# Mutating a minibinder against a stress-response A/B barrel domain-containing protein from Burkholderiales

Target sequence: MIKHIVMWNIRGETADKKRVSALFVKSRFETLIGVIPGLTSLEVGLDTSGVDYACDVVLYTEFADQQALENYATHPEHLRVKQEIGDLRISRYQVDYPWDVAETVERAI

Starting binder: QYYYYYAQMIMELMQALIEMIAEVEAEEEEVEEEEEDEEDEEERERRRRRLALMKEMLIDMLMDLIIEFFRYFR

The two are predicted to dock like this:
Amino acid sequence: MIKHIVMWNIRGETADKKRVSALFVKSRFETLIGVIPGLTSLEVGLDTSGVDYACDVVLYTEFADQQALENYATHPEHLRVKQEIGDLRISRYQVDYPWDVAETVERAI
Amino acid sequence: QYYYYYAQMIMELMQALIEMIAEVEAEEEEVEEEEEDEEDEEERERRRRRLALMKEMLIDMLMDLIIEFFRYFR
């Protein structure tokens, strides 16, 4: 399993406008639930901490394997969502990492 | 005292939504006024769809807030 976690800051002149735009981003990504083969979990969160170093939005996704993540990157529905949200995302931070229970079992030898 | 804060918060959010709707409508007009040779039609259509979806969501949110405002003050 691959975890793909992305954080963005969102364009907006005021906190209220940023929050509304973040809700738009959330709504578009949620259209991918049940549509992308191998995308096994999708969650979009909006920051409530308000600290100076917080990002505005997080996309949390899980993929069955690396191939599923690669297929997602070019999937027409994912590309549609990227086009719909356009330049609302003004900075991007990302962590991808494997999460695999089988790795712990192989150490038993 | 508490209801003043709540009513002020709602009105500020409504104001932000009204301003954002106006901004989207201005952007829609720009898309329709662009010359054909400045961007391809596929990209122009994608911008058009994005703006329409954004405006729909903003209007829905504004309508929900108007209903909440009247429910609160009836």

All structures and binding effects here are computed estimates, untested by experiment.

## Methionine 61 to glutamine

The binder's Met61 rests against the target's Val20 and Leu23. Does a glutamine variant hold on more tightly?

Result: Seemingly not; its predicted grip loosens. No reliable binding arrangement emerges, perhaps because a polar amide suits these hydrocarbon neighbors poorly.

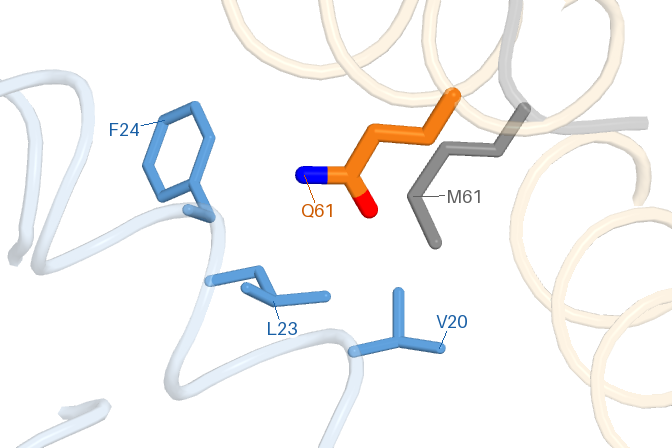
Methionine 61 to glutamine near Val20, Leu23 and Phe24, with the old side chain gray, the new one orange and target residues blue. Only one of the repeated predictions is pictured each time, with dashes for its possible hydrogen bonds; the text goes by what most predictions agree on, which may be fewer bonds.

## Methionine 54 to glutamine

Met54 lies against the target's Phe24. Should we prioritize making this variant?

Result: No; predicted binding falls, and its placement is uncertain. Glutamine may offer the ring too little nonpolar surface.

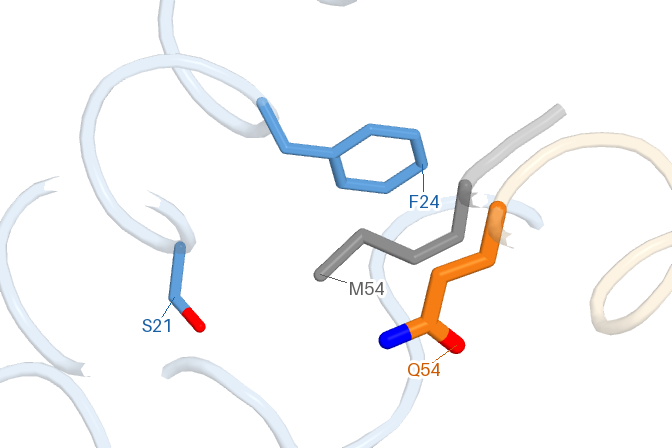
Methionine 54 to glutamine, near the target's Ser21 and Phe24.

## Glutamate 12 to leucine, glutamate 23 to glutamine, methionine 54 to glutamate

Glu12 sits near the target's like-charged Asp16. Glu23 is near the target's Glu13 and forms a salt bridge with its Lys17, while Met54 touches Phe24. Do these mutations undermine what the parent, our best design so far, does well?

Result: Yes, severely, in the prediction. The complex is unresolved, but losing a salt bridge and placing charge against Phe24 could both contribute.

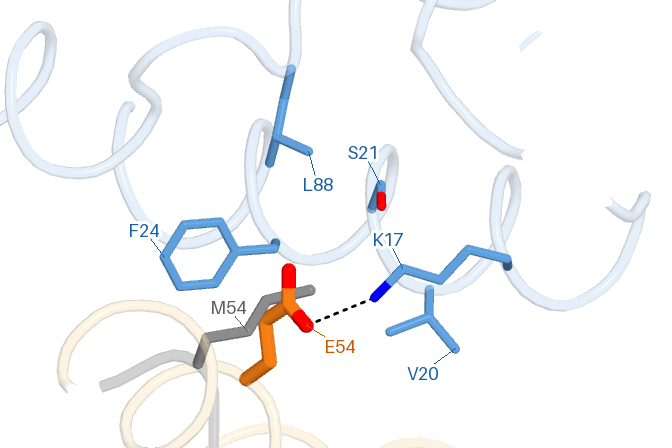
Methionine 54 to glutamate, near the target's Lys17, Val20, Ser21 and Phe24.

## Methionine 54 to glutamate

Now only the Phe24 partner changes. Does this variant bind less well than the parent?

Result: Yes, it is predicted to, again without a dependable fit. Burying a carboxylate is probably costly. The decline is smaller than the triple's, suggesting the other two mutations together added harm.

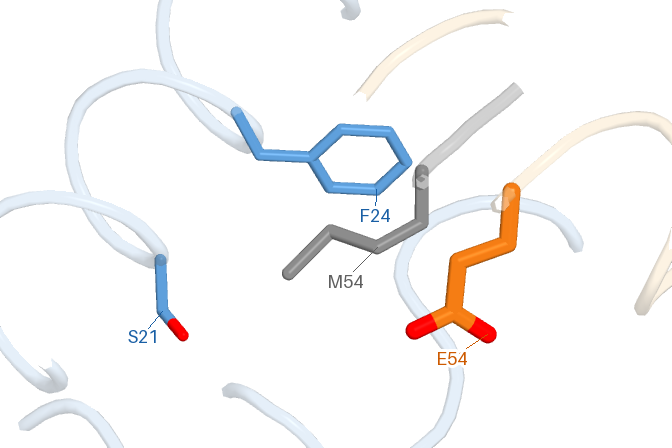
Methionine 54 to glutamate, beside the target's Ser21 and Phe24.

## Leucine 13 to tyrosine, leucine 53 to tryptophan, methionine 57 to tyrosine

Leu13 touches the target's Asp16, Leu53 its Arg28 and Glu84, and Met57 its Phe24. Would these aromatics count as affinity-maturing?

Result: No, predicted affinity erodes, and the binding position is unclear. Crowding is possible, but no single ring can be blamed.

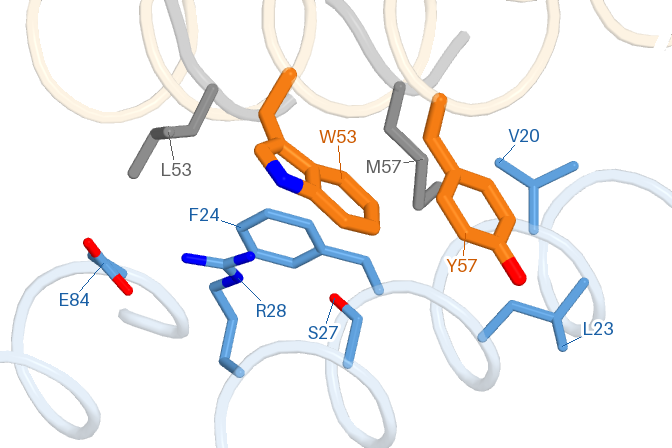
Methionine 57 to tyrosine and leucine 53 to tryptophan, near the target's Phe24, Arg28 and Glu84.

## Methionine 57 to phenylalanine

Met57's partner on the target is Phe24. With phenylalanine here, should we expect improvement?

Result: Yes, a large improvement is predicted, and this variant becomes the parent. Phe57 meets both Leu23 and Phe24. Its rigid, nonpolar ring likely covers this hydrophobic patch better than flexible methionine.

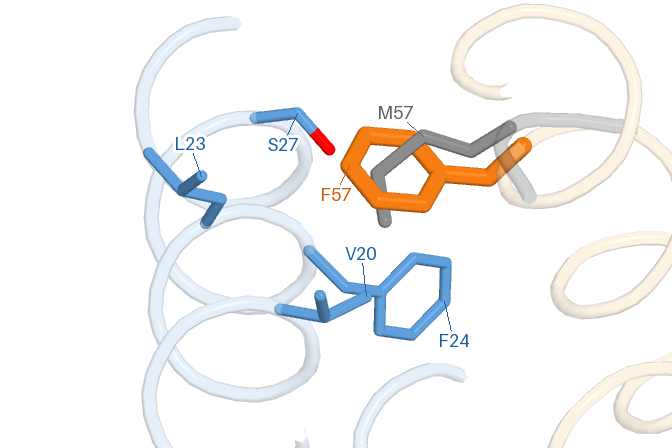
Methionine 57 to phenylalanine, near the target's Leu23, Phe24 and Ser27.

## Glutamate 12 to lysine, leucine 53 to glutamate, methionine 61 to tryptophan

In this parent, Glu12 neighbors the target's Asp16, Leu53 touches Phe24, Arg28 and Glu84, and Met61 covers Val20 and Leu23. Does the variant hold on more tightly?

Result: Seemingly not; its modeled grip loosens greatly. Lys12 only grazes Asp16, and Trp61 keeps methionine's partners. Glu53 forms a salt bridge with Arg28 but loses Phe24 and sits against negative Glu84, possibly a poor trade.

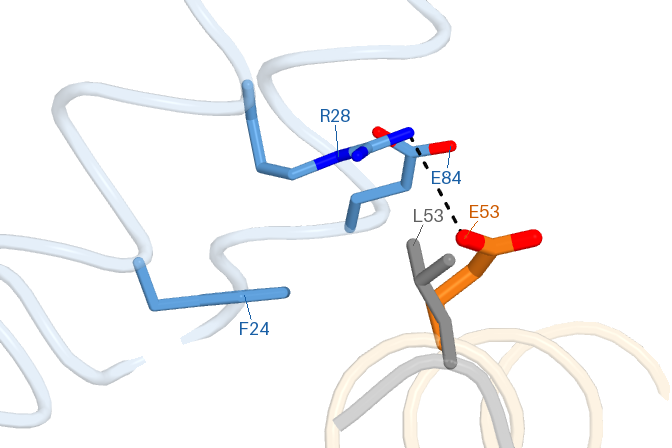
Leucine 53 to glutamate, near the target's Phe24, Arg28 and Glu84.

## Leucine 13 to alanine, glutamate 19 to methionine, phenylalanine 57 to valine

Leu13 brushes the target's Asp16 and Val20, Glu19 forms a salt bridge with Lys17, and Phe57 covers Leu23 and Phe24. Should we prioritize this variant?

Result: No; predicted binding falls sharply, leaving no trustworthy complex. Removing the ring and a charge pair could each matter.

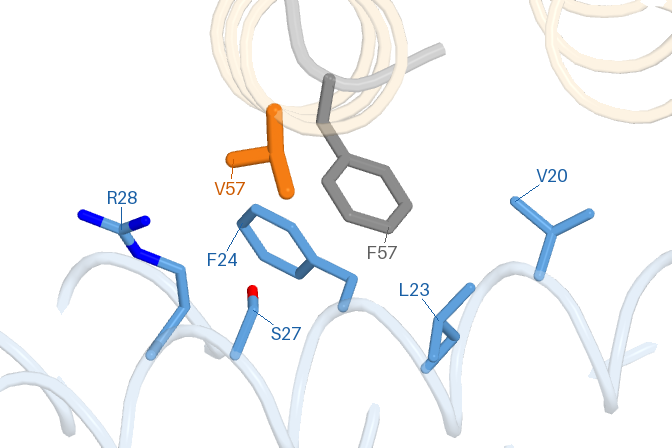
Phenylalanine 57 to valine, near the target's Leu23, Phe24 and Ser27.

## Leucine 53 to phenylalanine

Leu53 sits among the target's Phe24, Arg28 and Glu84. Does a ring here undermine the parent's strengths?

Result: Yes, predicted binding suffers badly. Phe53 keeps Phe24 and Arg28 but loses Glu84, suggesting that the ring is too bulky to settle as leucine does.

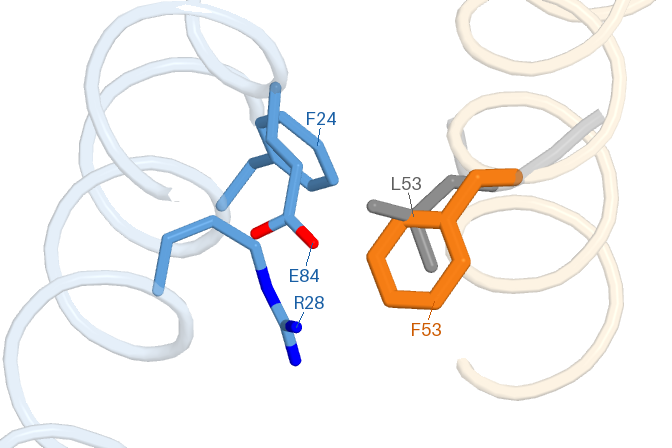
Leucine 53 to phenylalanine, near the target's Phe24, Arg28 and Glu84.

## Glutamate 39 to methionine, arginine 47 to glutamate, leucine 53 to valine

The binder's loop residue Glu39 and second-helix Arg47 have no lasting target contact; Leu53 touches Phe24, Arg28 and Glu84. Does this variant bind less well?

Result: No, it is predicted to bind better and becomes the parent. Val53 retains leucine's partners, Glu47 skims the target's Gln83, and Met39 remains uninvolved. Phe57 now also reaches the target's Ser27. The helix may seat more snugly, though no mutation can be credited individually.

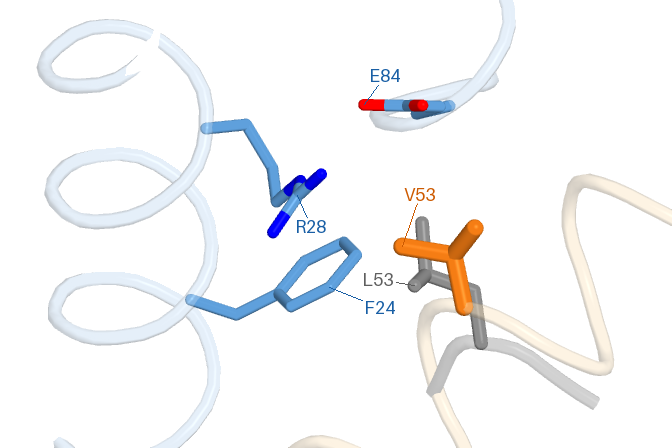
Leucine 53 to valine, near the target's Phe24, Arg28 and Glu84.

## Glutamate 12 to serine, glutamate 42 to glycine, methionine 54 to lysine

Glu12 is near the target's Asp16, Glu42 has no regular partner, and Met54 touches Phe24. Would this combination mature affinity?

Result: No, predicted affinity stays about flat, so the parent remains. Ser12 hydrogen-bonds to Asp16, which the binder's Ala16 now also touches, and Gly42 stays unengaged. Lys54 still meets Phe24, perhaps because its long hydrocarbon stem can substitute for methionine.

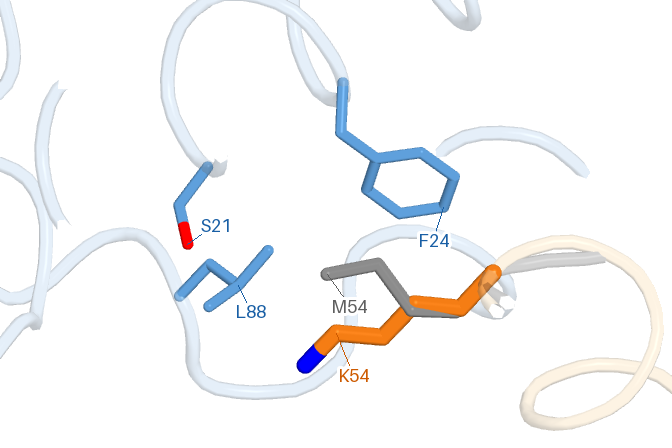
Methionine 54 to lysine, near the target's Ser21, Phe24 and Leu88.

## Glutamate 19 to leucine, arginine 50 to glutamate, methionine 61 to alanine

Glu19 pairs with the target's Lys17, Arg50 lies along Gln83 and Glu84, and Met61 covers Val20 and Leu23. Should we expect improvement?

Result: No, expect a steep decline. Leu19 touches Lys17 without a salt bridge, Glu50 hardly reaches Gln83 and Glu84, and Ala61 disengages. Any of these losses could contribute.

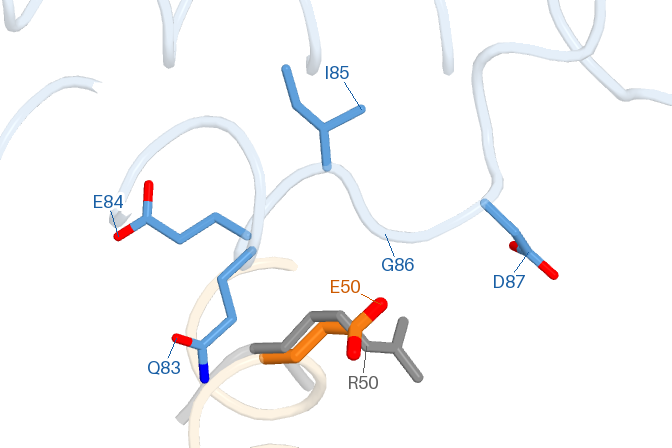
Arginine 50 to glutamate, near the target's Gln83 and Glu84.

## Glutamate 47 to threonine, valine 53 to glutamate, methionine 61 to isoleucine

Glu47 skims the target's Gln83, Val53 meets Phe24, Arg28 and Glu84, and Met61 touches Val20 and Leu23. Does this variant hold on more tightly?

Result: Seemingly not; its predicted grip is far looser. Thr47 and Ile61 make no sustained contact. Glu53 keeps Phe24 and bridges to Arg28, but again abuts Glu84. Repulsion there and isoleucine's shorter reach are plausible causes.

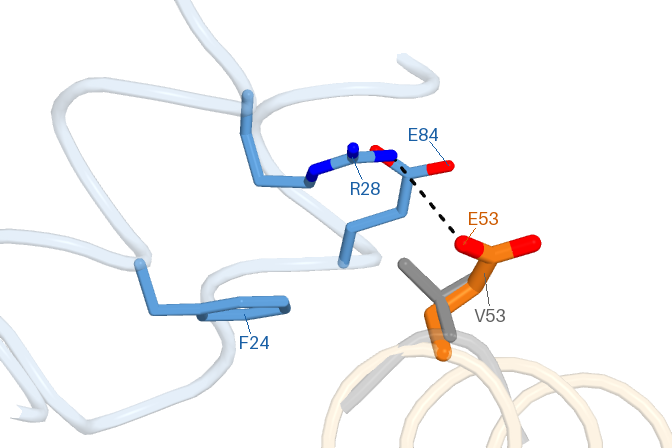
Valine 53 to glutamate, near the target's Phe24, Arg28 and Glu84.

## Leucine 13 to methionine, glutamate 19 to aspartate, phenylalanine 57 to leucine

Leu13 brushes the target's Asp16 and Val20, Glu19 pairs with Lys17, and Phe57 spans Leu23, Phe24 and Ser27. Should we prioritize these conservative swaps?

Result: No; predicted binding drops greatly. Leu57 retains only Phe24, and Asp19 loses the salt bridge. New contacts, from Met13 to the target's Arg19, Ala16 to Asp16 and Met54 to Leu88, apparently cannot compensate.

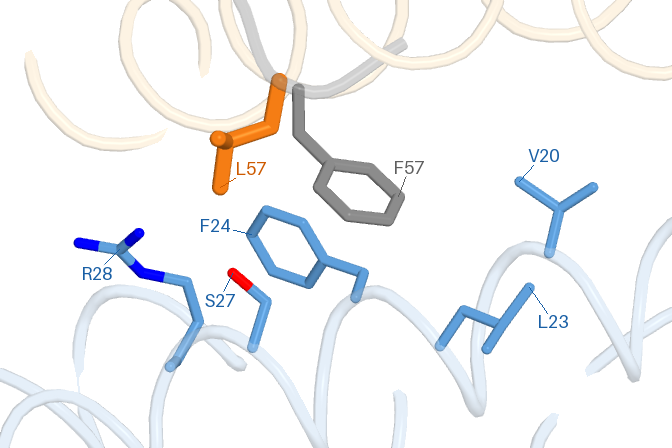
Phenylalanine 57 to leucine, near the target's Leu23, Phe24 and Ser27.

## Glutamine 15 to alanine, aspartate 37 to glycine, valine 53 to leucine

The binder's Gln15 and Asp37 lack steady target partners; Val53 touches Phe24, Arg28 and Glu84. Do these mutations undermine the parent?

Result: No, the variant keeps pace in the prediction, without replacing it. Ala15 and Gly37 remain uninvolved, and Leu53 keeps valine's partners, although Phe57 loses Ser27. Valine and that extra contact therefore seem dispensable.

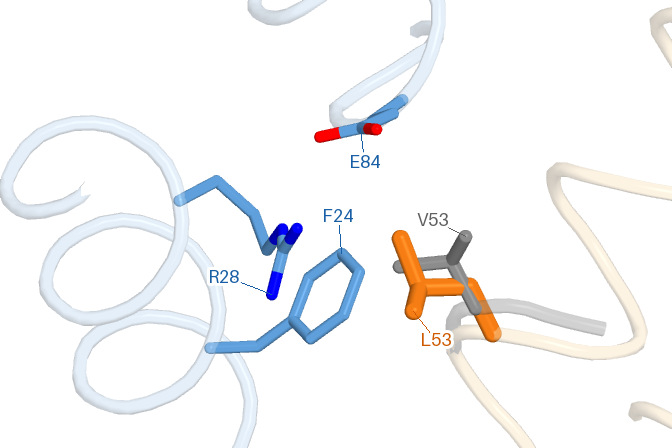
Valine 53 to leucine, near the target's Phe24, Arg28 and Glu84.

## Glutamate 12 to asparagine, glutamate 23 to aspartate, arginine 46 to glutamate

Glu12 neighbors the target's Asp16, Glu23 pairs with Lys17 near Glu13, and Arg46 rests on Gln83. Does this variant bind less well?

Result: No, it is predicted to bind about as well, and the parent stays. Asn12 and Asp23 only brush Asp16 and Lys17 respectively, while Glu46 makes a backbone hydrogen bond with Gln83. Reduced repulsion may offset the lost salt bridge.

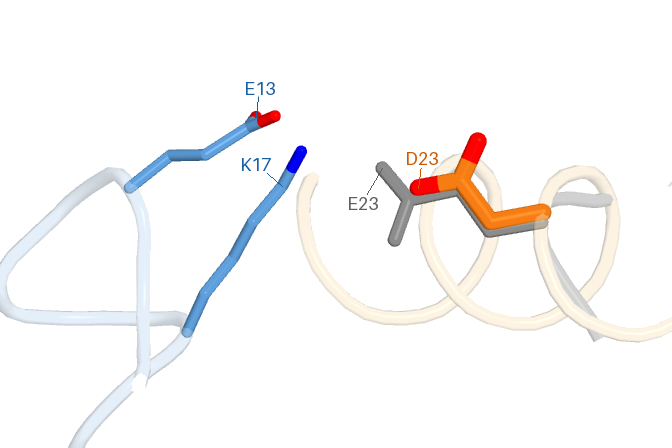
Glutamate 23 to aspartate, near the target's Glu13 and Lys17.

## What this target wants

The best design carries methionine 57 to phenylalanine, glutamate 39 to methionine, arginine 47 to glutamate and leucine 53 to valine. It has a confidently modeled interface and is predicted to bind far better than the start.

Final binder: QYYYYYAQMIMELMQALIEMIAEVEAEEEEVEEEEEDEMDEEERERERRRLAVMKEFLIDMLMDLIIEFFRYFR

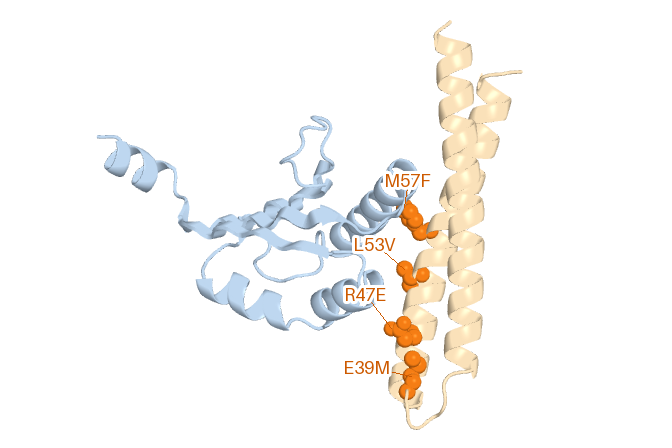
The final complex, with the target pale blue, the binder pale orange and mutated side chains as orange spheres.

The predictions favor nonpolar coverage of the target's Val20, Leu23 and Phe24 by the binder's second helix. Phenylalanine at 57 gives the clearest gain. Position 53 suits valine or leucine, 61 suits methionine, and 54 suits a long side chain, methionine or possibly lysine. On the first helix, Leu17 and Met20 also cover Val20, though neither was varied.

Around this core, the predictions favor keeping Glu19 opposite the target's Lys17 and Arg50 along its Gln83 and Glu84, although these were changed only in combinations. Binder positions 12, 23 and 46 appear more forgiving.

The clearest things to avoid are phenylalanine at 53, glutamine or glutamate at 54, and glutamine at 61. Glutamate at 53, aliphatic replacements at 57 and other swaps at 61 also look unfavorable, but that evidence comes only from combined mutations.